Scientist: Which surface of the target, a DUF3168 domain-containing protein from Pseudomonas, does this antibody Fv cover?

Target: MSRSLCLTREYLGVTTRIECAVLPLAGDQGLWTLICIAGMSARQPSAIKAQGPFHGPLVVEEILDEIAESLAGQGYGACNEPLIWRVHAQAELRRLNGDSGHSRVVHLSWPES

Starting design: VH: QVQLVQSGAEVKKPGASVKVSCKASGYTGRHYNINWVRQAPGQGLEWMGDIHMILGETQYDKKFQGRVTMTRDTSISTAYMELSRLRSDDTAVYYCARKGLYLGIFDKKGVWGQGTTVTVSS VL: DIQMTQSPSFLSASVGDRVTITCRASQGISIFLAWYQQKPEKAPKRLIYAASTLQSGVPSRFSGSGSGTEFTLTISSLQPEDFATYYCQQDKSNRLTFGQGTKLEIK

Colleague: It covers strands around C36 and S46 to Q51, the following loop, and a helix face from V59 to Q74. Every structure and outcome here is computed, not measured. H: and L: mark the binder's heavy and light chains, each numbered sequentially; target residues have no prefix.

Scientist: Does L:S30Y make the binder stick better?

Colleague: Yes, predicted binding improves greatly, making this the current lead. In CDR-L1, serine's hydrogen bond to the S46 backbone gives way to a ring lying across S46, A47 and I48, probably burying more surface. Elsewhere, H:Y102 gains a backbone hydrogen bond with Q51, while H:K108 leaves Q74.

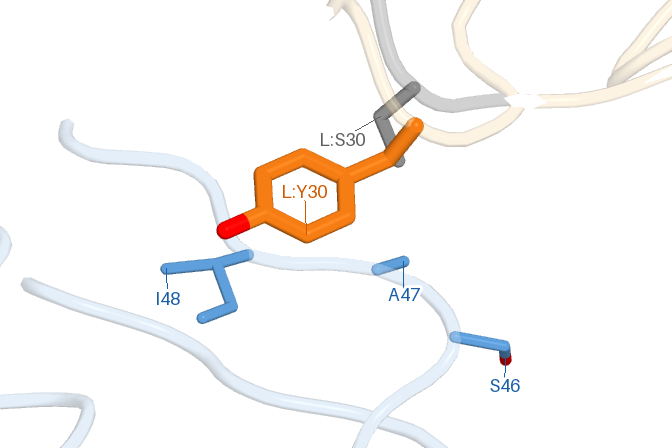
L:S30Y beside S46, A47 and I48, with the old side chain gray, the new orange and target residues blue. Dashes in these pictures mark polar contacts in a single prediction; the text follows the consensus of the predictions, so the two can differ.

Scientist: Tighter or looser after H:F106K?

Colleague: Much looser, by prediction. This CDR-H3 phenylalanine rests against I18, L71 and Y76, and the lysine variant cannot be placed reliably. Trading the ring for a positive charge probably suits that greasy patch poorly.

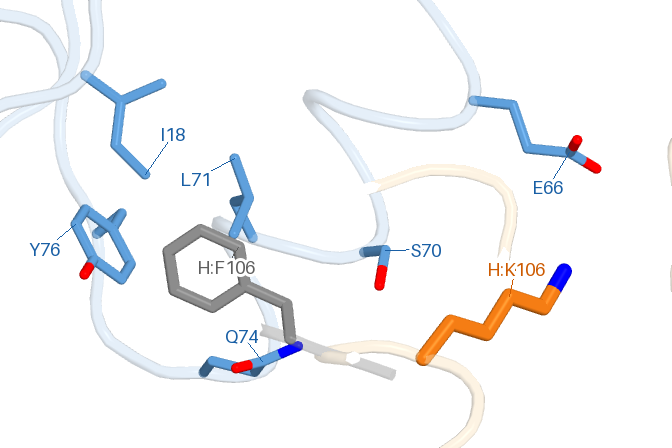
H:F106K overlaid on the earlier pose, near I18, L71 and Y76.

Scientist: Should we expect improvement from L:D91E?

Colleague: No, expect a decline. This CDR-L3 position keeps its backbone hydrogen bond with K49 but loses the salt bridge, suggesting glutamate is too long. New contacts from H:R30 to E62 and H:K108 to Q74 do not compensate.

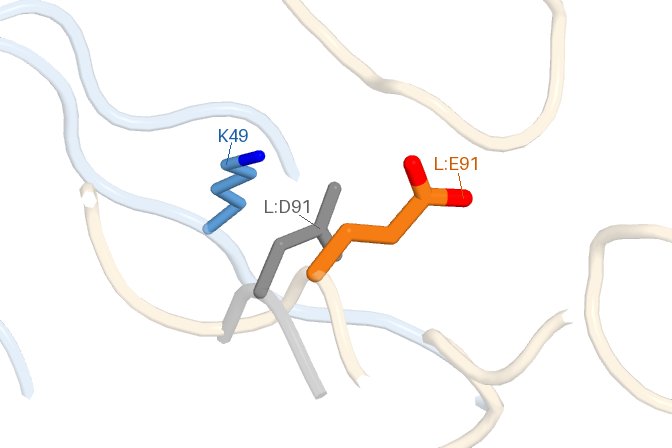
L:D91E beside K49.

Scientist: Is H:H31R with H:L103R and L:K92Y an upgrade?

Colleague: No, a large predicted downgrade, with no dependable pose. In the current lead, H:H31 meets I63 and E66, H:L103 meets C36 and K49, and L:K92 pairs with E92. Arginine near K49 or the lost salt bridge could hurt, but this step cannot separate them.

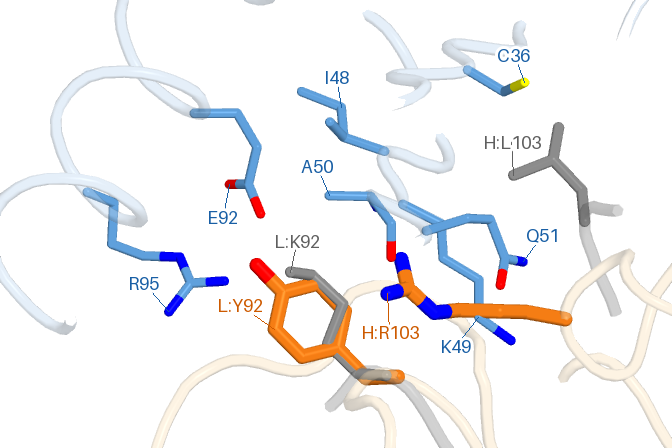
H:L103R and L:K92Y overlaid on the earlier pose, near C36, K49, E92 and R95.

Scientist: Gain, loss or no change from L:I31H?

Colleague: A large predicted loss. The CDR-L1 isoleucine only grazes S46 and A47, yet histidine leaves the pose uncertain. Those light contacts do not explain it.

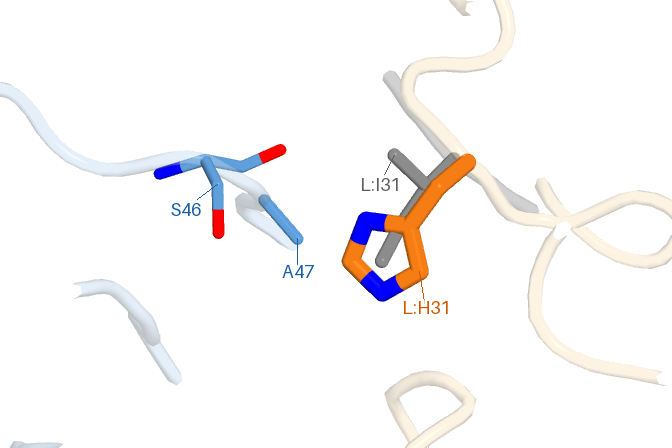
L:I31H beside S46 and A47.

Scientist: Does H:L101I strengthen binding?

Colleague: No, predicted binding stays roughly where it is, so leucine remains. Both isomers touch I63 from CDR-H3, apparently offering similar hydrophobic surface.

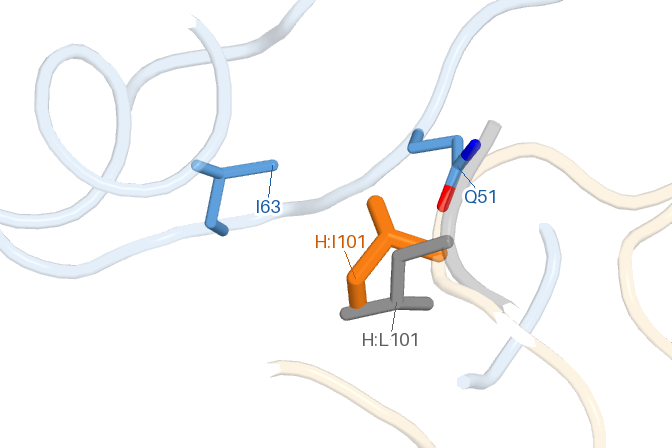
H:L101I beside Q51 and I63.

Scientist: Tighter or looser with H:L103V, H:F106E and L:F32Q together?

Colleague: Tighter in the prediction, and all three enter the current lead. The pose shifts. H:V103 keeps C36 and exchanges K49 for I18 and I67, while H:E106 gives up the ring's hydrophobic contacts and just brushes Q74. L:Q32 keeps A47 and trades packing against I48 and K49 for a hydrogen bond to the I48 backbone. L:I31 and L:S93 gain backbone hydrogen bonds with S46 and K49, respectively. The new fit may offset the lost rings, but no single change can take credit.

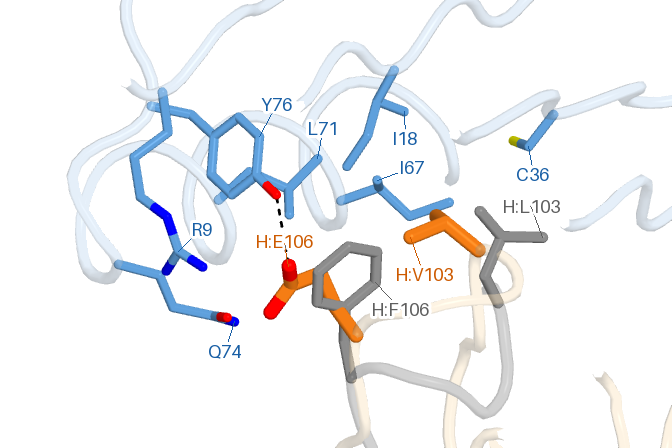
H:L103V and H:F106E among I18, C36, I67, L71, Q74 and Y76.

Scientist: Should H:H31Y, H:L55I and H:Y102D improve things?

Colleague: No, expect no meaningful difference; none is kept. H:Y31 adds a hydrogen bond to E62, H:I55 retains F54 and V59, and H:D102 swaps K49 packing for a backbone hydrogen bond with Q51. Gains and losses may cancel.

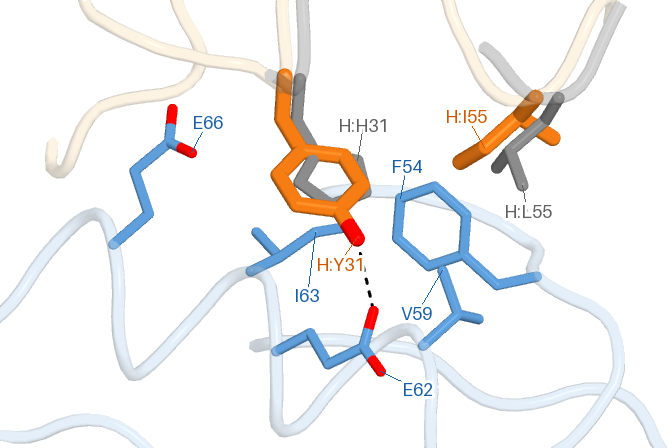
H:H31Y and H:L55I near F54, V59, E62, I63 and E66.

Scientist: Is L:Q32F an upgrade over the current lead?

Colleague: No, a steep predicted downgrade, without a trustworthy pose. Phenylalanine cannot make glutamine's hydrogen bond to the I48 backbone. Earlier designs accommodate this ring, so the preference for glutamine seems tied to the shifted fit.

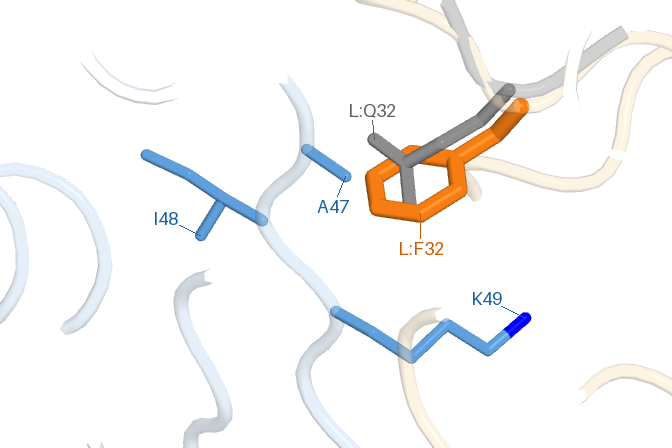
L:Q32F overlaid on the earlier pose, near A47, I48 and K49.

Scientist: Gain, loss or no change from L:D91Y?

Colleague: A heavy computed loss, and placement becomes uncertain. Aspartate holds K49 through a salt bridge and a backbone hydrogen bond; a bulky neutral ring cannot supply that charge.

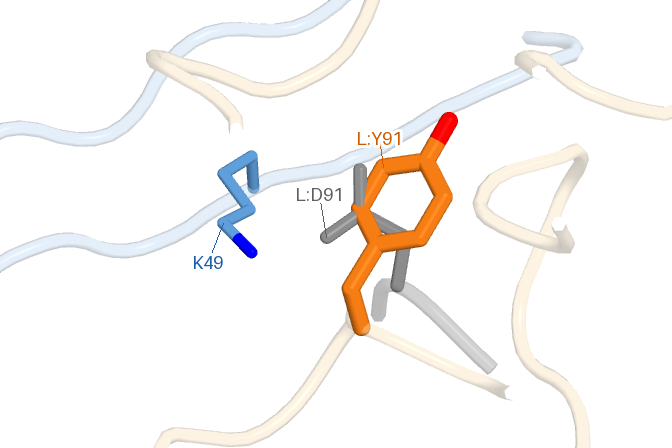
L:D91Y overlaid on the earlier pose, beside K49.

Scientist: Do H:H31F, H:K108P and L:N94D make it stick better?

Colleague: No, predicted binding is far worse, with no clear pose. In the current lead, H:H31 sits against I63 and E66, H:K108 skims S70, and L:N94 hydrogen-bonds to the A50 backbone. Proline might distort CDR-H3, and aspartate lacks asparagine's donor group, but the cause is unresolved.

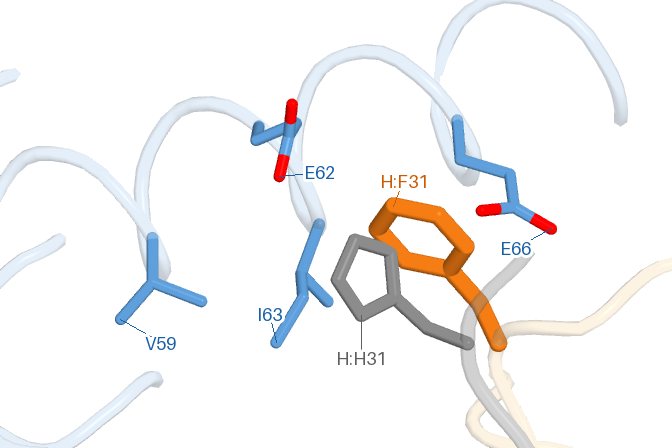
H:H31F overlaid on the earlier pose, near V59, E62, I63 and E66.

Scientist: Tighter or looser after H:R30K, H:I105F and L:Q32E?

Colleague: Looser, as modelled. H:K30 loses arginine's salt bridge with E62, and H:F105 only grazes A38, where isoleucine packs. L:E32 keeps the I48 bond and adds a salt bridge with K49, but L:S93 and L:N94 lose their hydrogen bonds. The losses seem to outweigh the new charge pair.

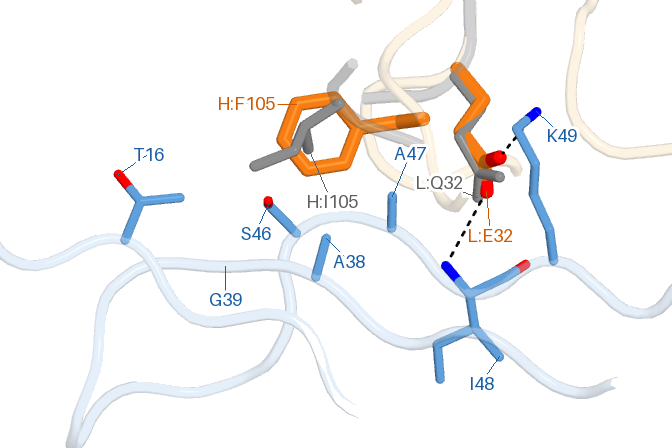
L:Q32E and H:I105F near A38, A47, I48 and K49.

Scientist: Should we expect H:L101N to help?

Colleague: No, expect a sharp decline. Leucine now nestles against I63, E66 and I67; asparagine abandons them for Q51, where it makes a backbone hydrogen bond. With isoleucine tolerated earlier, this position appears to need hydrophobic contact with the helix.

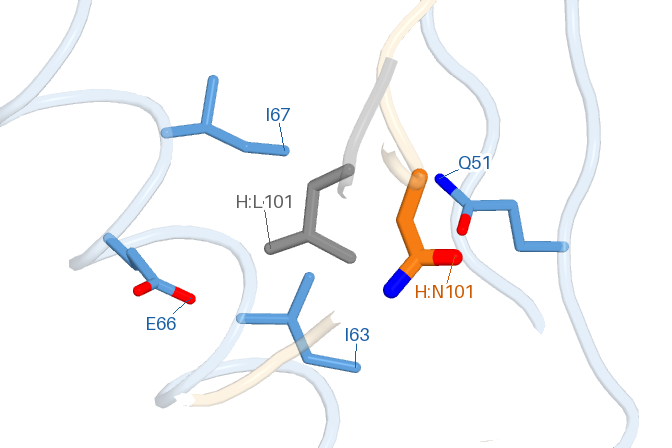
H:L101N among Q51, I63, E66 and I67.

Scientist: Is L:D91Q an upgrade?

Colleague: No, a major predicted downgrade, with the pose unresolved. Neutral glutamine cannot replace the salt bridge to K49. Alongside glutamate and tyrosine, it suggests that both charge and short reach matter.

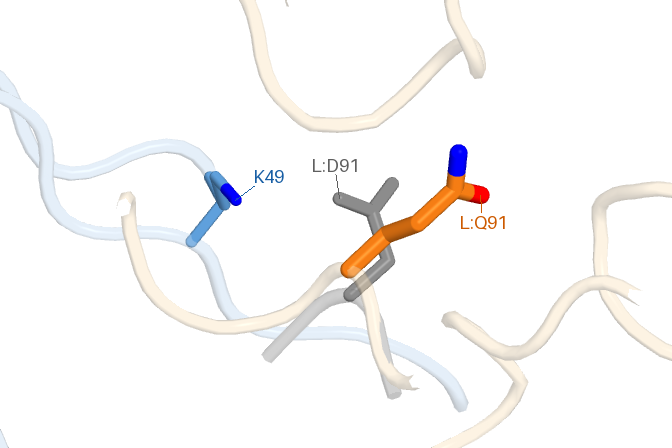
L:D91Q overlaid on the earlier pose, beside K49.

Scientist: Gain, loss or no change from H:E57T?

Colleague: Essentially no predicted change, so glutamate stays. From CDR-H2 it hardly reaches the target's H55, and threonine makes no lasting contact, so little seems at stake.

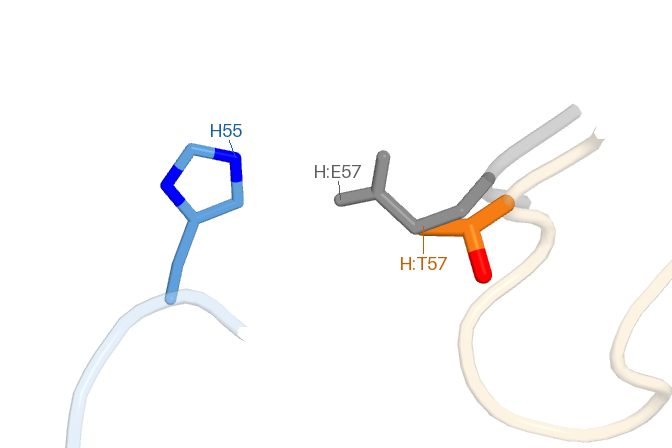
H:E57T beside the target's H55.

Scientist: Does H:I54Y make the binder hold on better?

Colleague: Yes, predicted binding improves, and this becomes the current lead. Neither residue at this CDR-H2 position consistently touches the target. H:E106 now settles against Q74, so the effect may be indirect, though the contacts do not show how.

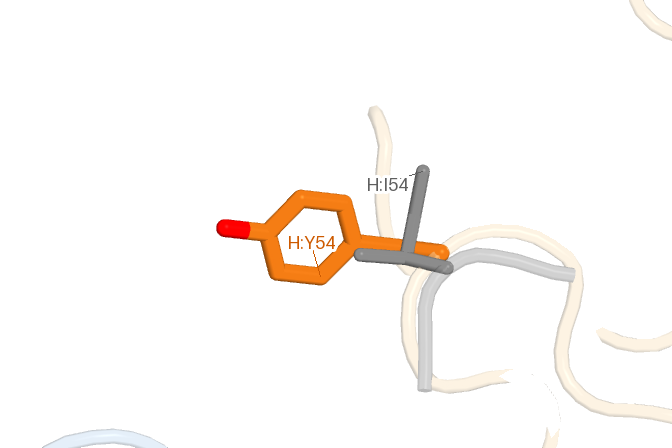
H:I54Y, with no target residue close enough to draw.

Scientist: Tighter or looser with H:K99Q, H:E106M and L:Y30T?

Colleague: Much looser, by prediction. H:Q99 removes a positive charge near K49, and H:M106 reaches I18 as well as L71, but L:T30 holds only S46, giving up A47 and I48. The pose shifts: CDR-H3 gains contacts, while L:K92 loses I48 and E92, and L:S93 loses K49. Light-chain losses plausibly dominate, though no change is isolated.

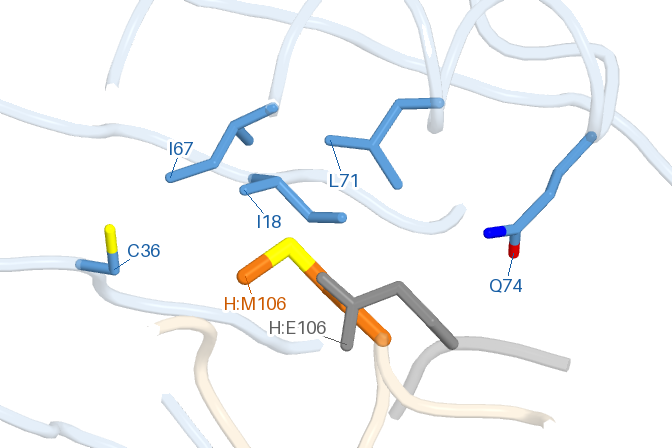
H:E106M among I18, C36, I67, L71 and Q74.

Scientist: Which design ranks highest overall?

Colleague: The one carrying L:S30Y, L:F32Q, H:I54Y, H:L103V and H:F106E. It is predicted to bind far better than the start, with a confidently modelled interface.

Its sequence: VH: QVQLVQSGAEVKKPGASVKVSCKASGYTGRHYNINWVRQAPGQGLEWMGDIHMYLGETQYDKKFQGRVTMTRDTSISTAYMELSRLRSDDTAVYYCARKGLYVGIEDKKGVWGQGTTVTVSS VL: DIQMTQSPSFLSASVGDRVTITCRASQGIYIQLAWYQQKPEKAPKRLIYAASTLQSGVPSRFSGSGSGTEFTLTISSLQPEDFATYYCQQDKSNRLTFGQGTKLEIK

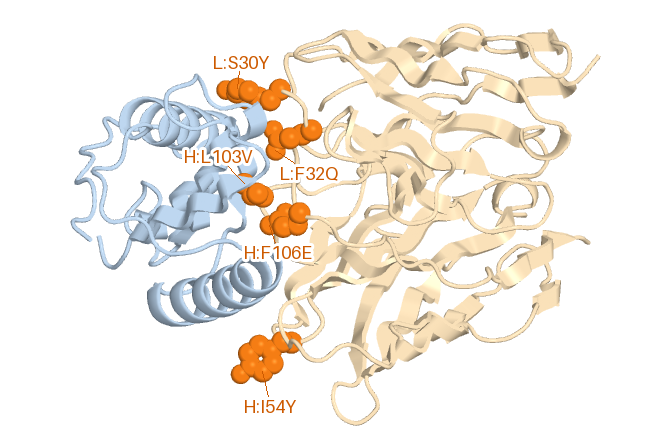
The final complex, target pale blue and binder pale orange, with side chains that differ from the start as orange spheres.

Scientist: So what does this target want from a binder?

Colleague: Along the strand from S46 to A50, the predictions favor broad packing and precise polar contacts: tyrosine at L:30 across the surface, glutamine at L:32 bonding to the I48 backbone, and a short acid, aspartate, at L:91 pairing with K49. They also prefer isoleucine to histidine at L:31.

From the heavy chain, they favor aliphatic side chains at H:101 against I63, H:103 against I18 and C36, and H:55 against F54 and V59, with H:R30 and H:H31 holding E66. Valine at H:103 and glutamate at H:106 are supported only together with L:Q32. Tyrosine at H:54 helps for unclear reasons.

They argue against lengthening or neutralizing L:D91, putting polar asparagine at H:101, replacing the H:106 ring with lysine, or restoring phenylalanine at L:32 in the shifted pose. An extra salt bridge or hydrophobic contact is not expected to pay when the light chain loses other holds on that strand.